The binder covers a surface of an HTH hxlR-type domain-containing protein where helices present a phenylalanine and a leucine among lysines and small polar side chains, next to a proline-rich loop.

Target sequence: MRETCVPTGVELKDTGFGYTLSLIGGKYKMIILYWLAEKKVMRHNELKRSIGTISFKTLSLMLKELEADDLIIRKEFPQVPPKVEYSLTERGLSLIPLLNMICDWGEKNSLQPQEGVKKQA

Starting binder, a 66-residue helical miniprotein: SDEEIYKEAKEAYKAFERGDEEAEEKLRRMMRENPEFMENFLANLYYKTGLSAAVDRLFDIFEELQ

Structure prediction before any mutation:
Amino acid sequence: MRETCVPTGVELKDTGFGYTLSLIGGKYKMIILYWLAEKKVMRHNELKRSIGTISFKTLSLMLKELEADDLIIRKEFPQVPPKVEYSLTERGLSLIPLLNMICDWGEKNSLQPQEGVKKQA
Amino acid sequence: SDEEIYKEAKEAYKAFERGDEEAEEKLRRMMRENPEFMENFLANLYYKTGLSAAVDRLFDIFEELQ
Repeated sequence: MRETCVPTGVELKDTGFGYTLSLIGGKYKMIILYWLAEKKVMRHNELKRSIGTISFKTLSLMLKELEADDLIIRKEFPQVPPKVEYSLTERGLSLIPLLNMICDWGEKNSLQPQEGVKKQA
Repeated sequence: SDEEIYKEAKEAYKAFERGDEEAEEKLRRMMRENPEFMENFLANLYYKTGLSAAVDRLFDIFEELQ
């Protein structure tokens, strides 16, 4: 049996749960990681179109933060014009089973009908 | 060619950053004519320079035109 992830007397930010939240919490970081797992390699405009509701500025900031946290790789090819691609690090890939579980829970427990929406697991 | 468009975008951005009044209209035209190219150009520009006043303005212009 695992000990609690929220031990008494420990600030949230210092817990394992709090640490993970600091890396992937918020509106867009999980879905960015999920799309990169799905497509393996994507450019900025491909990510923006796939997410749909995210602004240019917000996506750019999220990608910078994810790179700083070593969850994604930004690869710039030395050509003219430069080509830039994003993909998951090994650390970023290790989060995908967790994200799949989040998706599974959402599908099973949604208060709205979501039949026909199916991921390959 | 993509190389010519890229060179034109860089020159226009540099002029825009310096306050050249004609540069904004040139960048607006490029955004309308080559939106996918300019989207990637602006994203890379943000990465290199951060969110300067010029870059922030161009993001606003691009979003306006979409």

All structures and binding outcomes here are computer predictions, not measurements. Each mutant is made from, and compared with, the best design so far, called the parent sequence. Residues belong to the binder unless marked as the target's.

Q: L42, in helix 3, lies against target F56. What does L42R do?

A: Predicted affinity falls sharply, and the binder can no longer be placed reliably on the target. A long, charged side chain is probably a poor fit beside this aromatic ring.

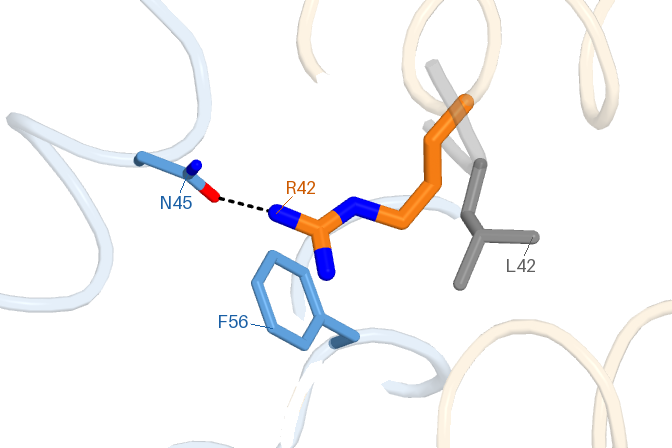
L42R near target N45 and F56, with the old side chain gray, the new one orange and target residues blue. Dashes in these pictures mark polar contacts in a single prediction; a bond that most other predictions lack is treated as absent in the text.

Q: M31, in helix 2, makes no lasting contact with the target. How does M31I fare?

A: The modelled interface is about as good as before. Isoleucine does not engage the target either, which likely explains the result.

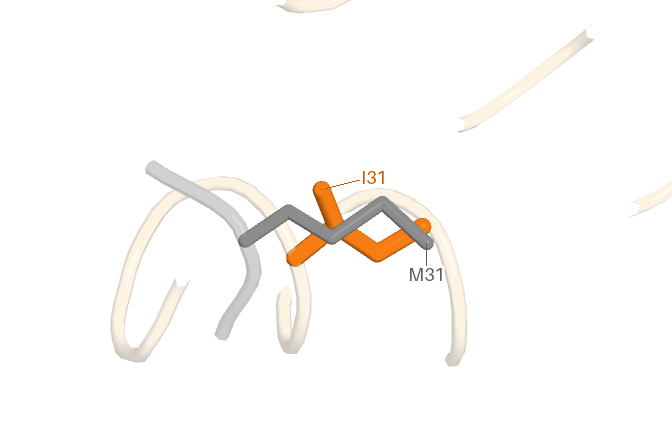
M31I, with no target residue near enough to draw.

Q: N40, in helix 3, grazes target R43, H44 and N45. What follows from N40L?

A: Predicted affinity holds level. Leucine rests on target P81 and E63 picks up target S55, but the added packing brings no evident benefit.

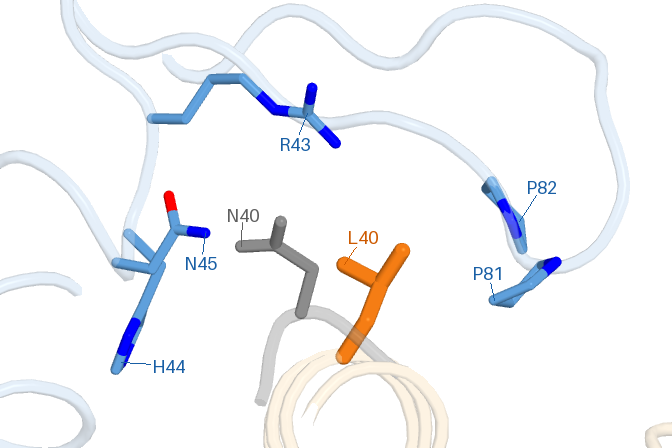
N40L with target R43, H44, N45, P81 and P82.

Q: Y46, in helix 3, touches target S60, while V55, in helix 4, has no regular target partner. What happens with Y46F and V55I together?

A: Predicted affinity is essentially unchanged. F46 extends its contacts to target L61 and K64, and I55 stays out of the interface. Either substitution could be masking an effect of the other.

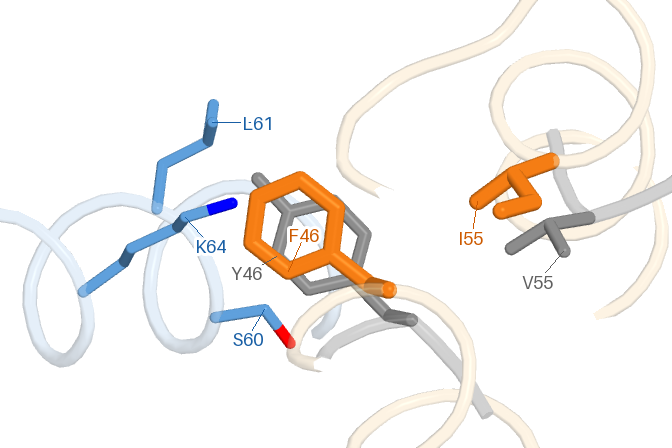
Y46F and V55I with target S60, L61 and K64.

Q: A43, in helix 3, sits against target H44. What is the effect of A43L?

A: The modelled interface improves, and this mutant becomes the parent sequence. Leucine reaches both target H44 and F56, plausibly filling space that alanine leaves empty. Elsewhere, E36 forms a salt bridge with target R43, and N40 and N44 settle against the target's proline loop, while D2 and Y6 each lose a contact there.

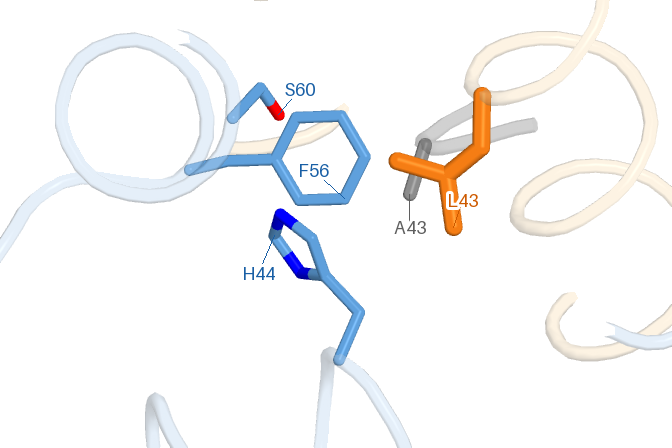
A43L with target H44, F56 and S60.

Q: In helix 3, F37 contacts target P81, and N44 rests on target P82 and hydrogen-bonds to its backbone. What do F37V and N44F do?

A: The modelled interface deteriorates badly. V37 still meets target P81, but F44 only brushes target E76, and the E36 salt bridge disappears. Phenylalanine's ring cannot replace asparagine's hydrogen bond, a likely cost, though the smaller residue at 37 may contribute.

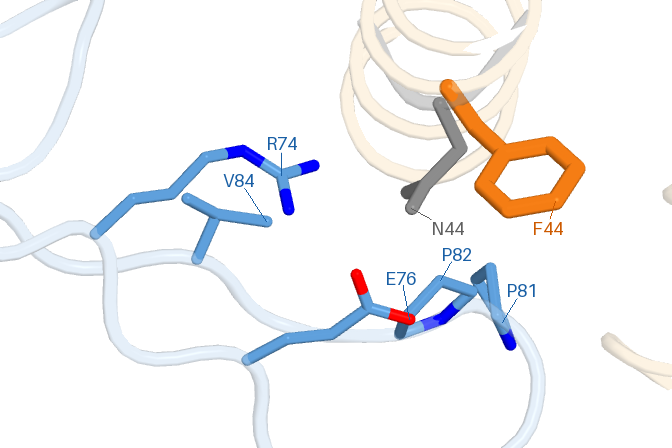
N44F with target R74, E76, P81, P82 and V84.

Q: N40 now touches target P81, and L42 no longer contacts the target consistently. How does the mutant with N40D and L42I compare?

A: Predicted affinity rises, and both substitutions enter the parent sequence. D40 keeps target P81 and takes over from E36 in the salt bridge with target R43, while I42 has no lasting target contact. The new charge pair is the likelier cause, but neither substitution is tested alone.

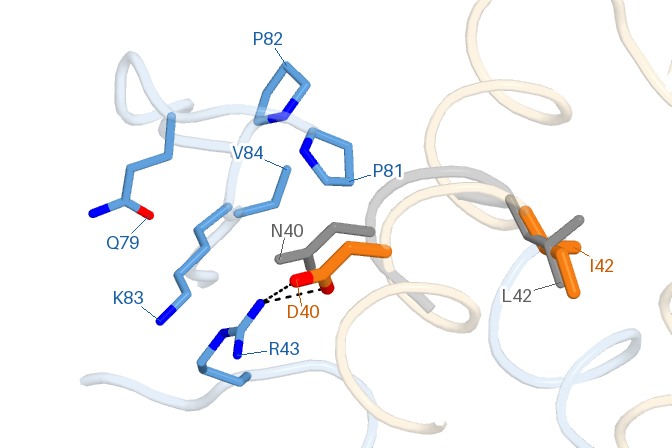
N40D and L42I with target R43 and loop residues including P81 and P82.

Q: Y46 lies against target S60 and K64. E63, in helix 4, pairs with target K48, touches target S55 and F56, and hydrogen-bonds to the latter's backbone. What comes of Y46H with E63F?

A: There is a large fall in predicted affinity. H46 makes hydrogen bonds to target S60 and K64, but F63 keeps none of glutamate's contacts, and E39 lets go of target N45. Losing the polar anchor at 63 may be the main cost, although histidine could share the blame.

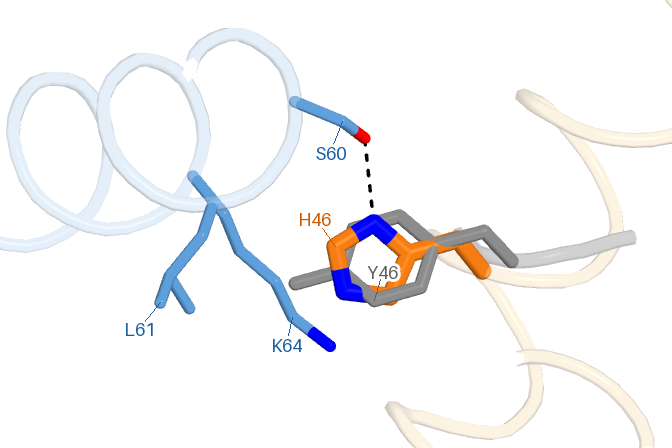
Y46H with target S60, L61 and K64.

Q: E39, in helix 3, contacts target N45 and F56 and hydrogen-bonds to the backbone of target N45. What does E39I change?

A: The modelled interface deteriorates severely. Isoleucine retains only target F56, and E63 loses its salt bridge. This position appears to need a side chain that can accept a hydrogen bond as well as pack.

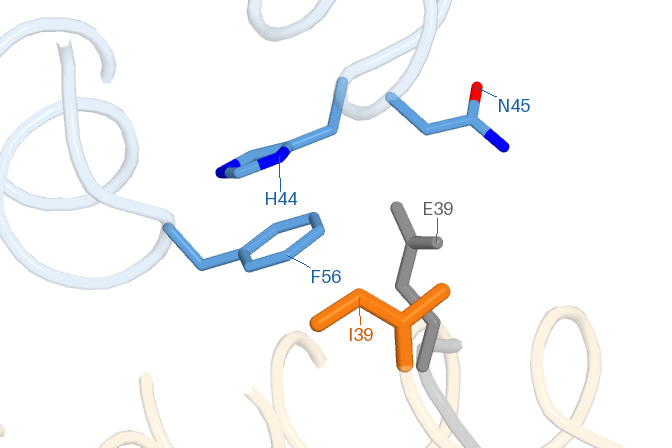
E39I with target H44, N45 and F56.

Q: L43 touches target H44, and Y46 touches target S60 and K64. What if L43A is combined with Y46F?

A: Predicted affinity falls. A43 contacts target H44 and F56, and F46 adds target L61, but E39 loses its backbone hydrogen bond, and D40 and N44 lose packing against the target's prolines. Given the earlier gain from A43L, the reversal is the likely cause, perhaps because leucine helps seat helix 3.

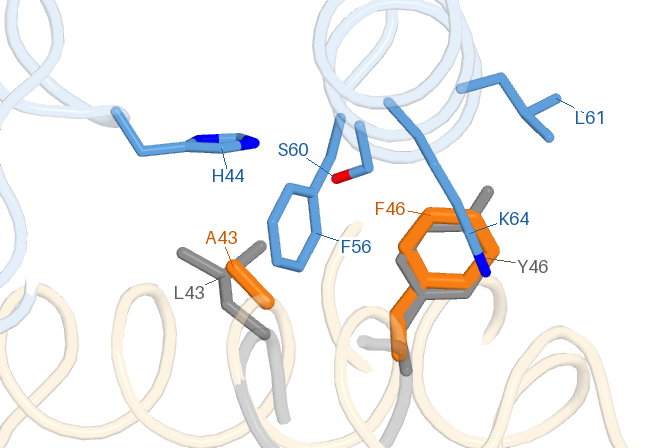
Y46F and L43A with target H44, F56, S60, L61 and K64.

Q: Y47, in helix 3, hydrogen-bonds to target E67 and leans on target R74. F59, in helix 4, covers target F56, K57 and S60. How do Y47A and F59M fare?

A: Predicted affinity stays about the same. Alanine only skims target K64 and R74, whereas methionine keeps all of phenylalanine's partners. The tyrosine seems dispensable, at least alongside M59.

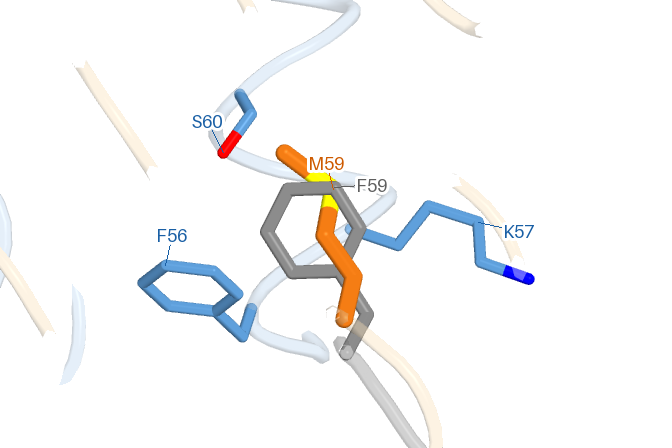
F59M with target F56, K57 and S60.

Q: Y46 still rests on target S60 and K64. What does Y46F do alone?

A: The modelled interface improves, and F46 joins the parent sequence. The ring keeps both partners and adds target L61, which binder L51 now reaches too. Removing the hydroxyl probably suits this nonpolar patch. In the earlier mutants, the accompanying substitutions or a different parent sequence may have hidden the benefit.

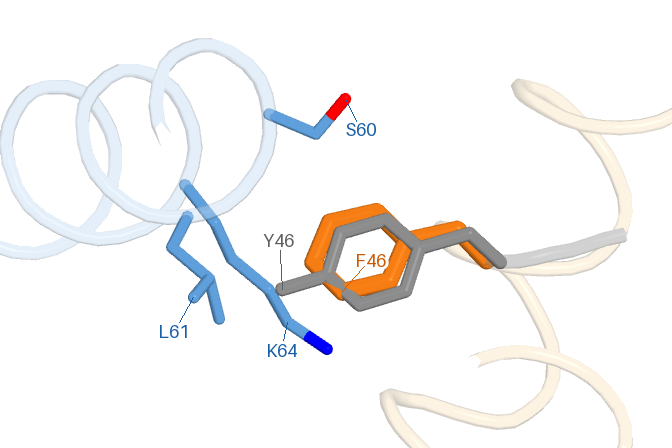
Y46F with target S60, L61 and K64.

Q: F41, in helix 3, grazes target P81, and E63 holds target K48, S55 and F56. What results from F41W with E63Q?

A: Predicted affinity hardly moves. W41 lies against target P81, while N44 loses its hydrogen bond. Q63 gives up the salt bridge yet still bonds to the backbone of target F56, suggesting that this bond matters more than the charge.

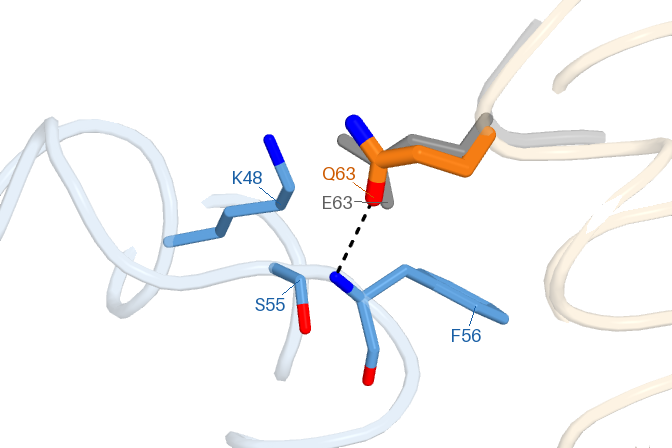
E63Q with target K48, S55 and F56.

Q: F59 spans target F56, K57 and S60. What happens with F59V?

A: Predicted affinity falls steeply. Valine misses target S60, F46 loses target K64, and E63 loses its salt bridge. Since methionine is tolerated in the earlier pair, short, branched valine probably fails for lack of reach more than for lack of a ring.

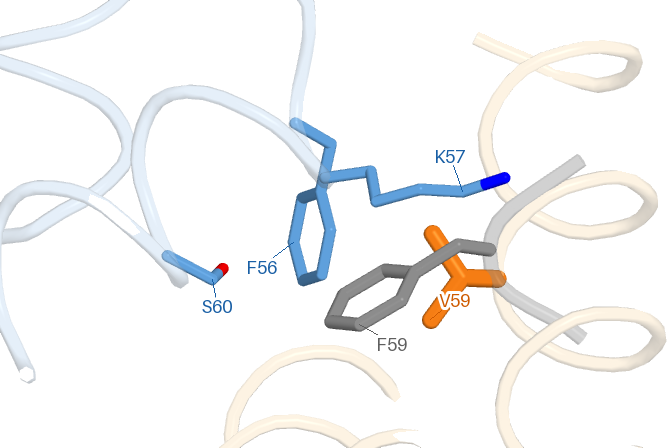
F59V with target F56, K57 and S60.

Q: F41 makes only glancing contact with target P81. How does F41L compare?

A: The modelled interface is neither better nor worse. As in the tryptophan mutant, contact with target P81 firms up and N44 loses its hydrogen bond to target P82. The two effects may cancel.

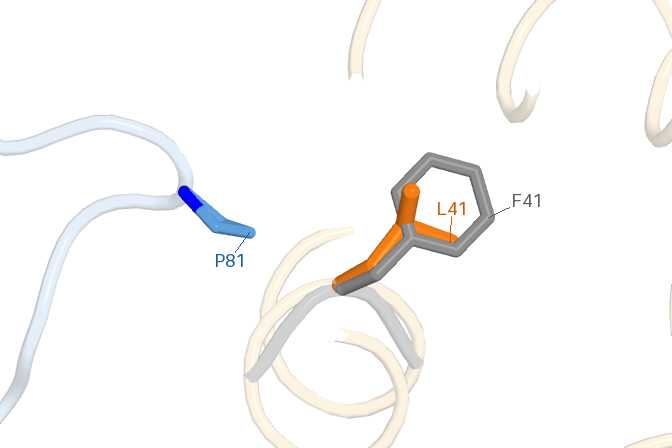
F41L with target P81.

Q: D40 pairs with target R43 and touches target P81, while F62, in helix 4, meets target F56. What do D40E and F62I do?

A: The modelled interface deteriorates. E40 keeps the salt bridge but leaves target P81, and I62 still touches target F56. L51 loses target L61, and D60 and E63 lose their salt bridges to target K57 and K48, respectively. Either the longer acid or the smaller hydrophobic residue could be shifting the binder.

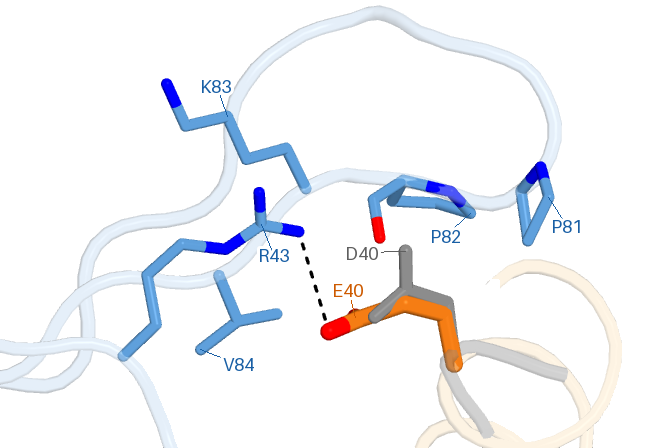
D40E with target R43, P81, P82, K83 and V84.

Q: E63 bonds to target K48 and the backbone of target F56. What is the effect of E63K?

A: Predicted affinity falls. Lysine finds no stable partner, D60 loses its salt bridge, and L51 loses target L61. The likely reason is that lysine cannot accept the backbone hydrogen bond and brings a like charge near target K48.

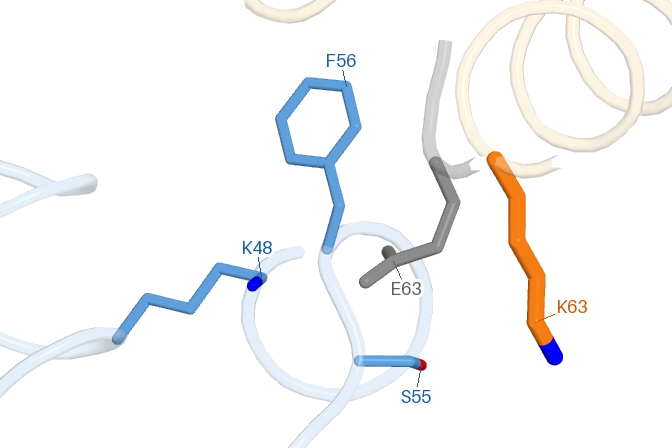
E63K with target K48, S55 and F56.

Q: F59 lies across target F56, K57 and S60. What follows from F59W?

A: Predicted affinity is about level. Tryptophan keeps those partners, adds target H44 and hydrogen-bonds to target S60, and E39 also bonds to target H44. The contacts do not explain why no gain follows.

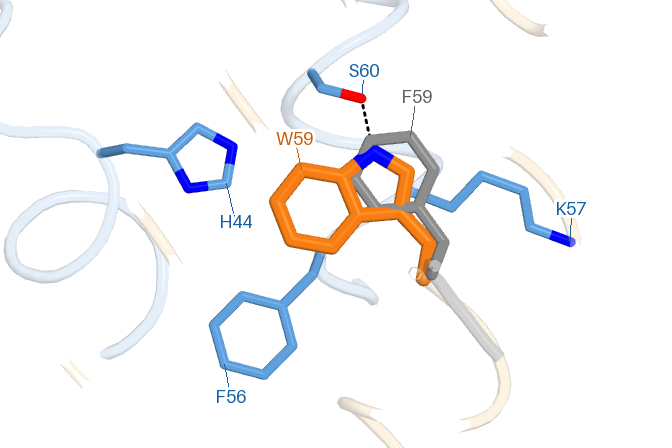
F59W with target H44, F56, K57 and S60.

The best design is the last parent sequence, carrying N40D, L42I, A43L and Y46F. Its interface is modelled with confidence, and its predicted affinity is far above that of the starting binder.

Final sequence: SDEEIYKEAKEAYKAFERGDEEAEEKLRRMMRENPEFMEDFILNLFYKTGLSAAVDRLFDIFEELQ

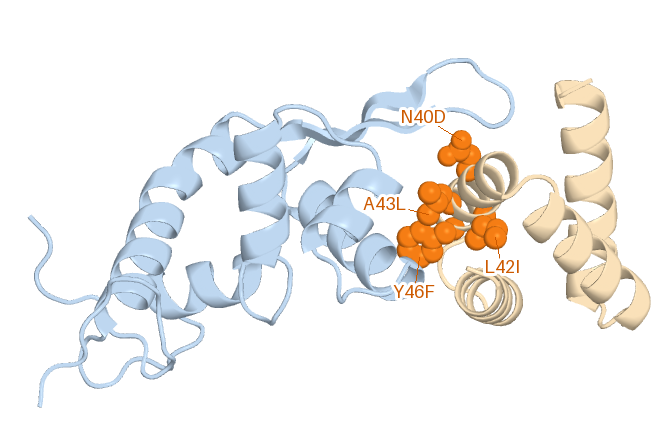
The final complex, with the target pale blue, the binder pale orange and side chains that differ from the start as orange spheres.

Against this target, the predictions favor a nonpolar center built from binder helices 3 and 4: leucine at 43 against target H44, phenylalanine at 46 against target S60, L61 and K64, and a long or aromatic side chain at 59 across target F56, K57 and S60. F62 adds further cover for target F56.

Around that center they favor polar anchors: glutamate at 39 near target N45, and a hydrogen-bond acceptor, glutamate or glutamine, at 63 for the backbone of target F56. Aspartate at 40 facing target R43 and asparagine at 44 beside target P82 also look favorable, though that evidence comes from paired substitutions. Positions 31, 41 and probably 47 are more forgiving. The predictions disfavor arginine at 42, short side chains at 43 or 59, lysine at 63, and hydrophobic replacements for the side chains that bond to the target's backbone.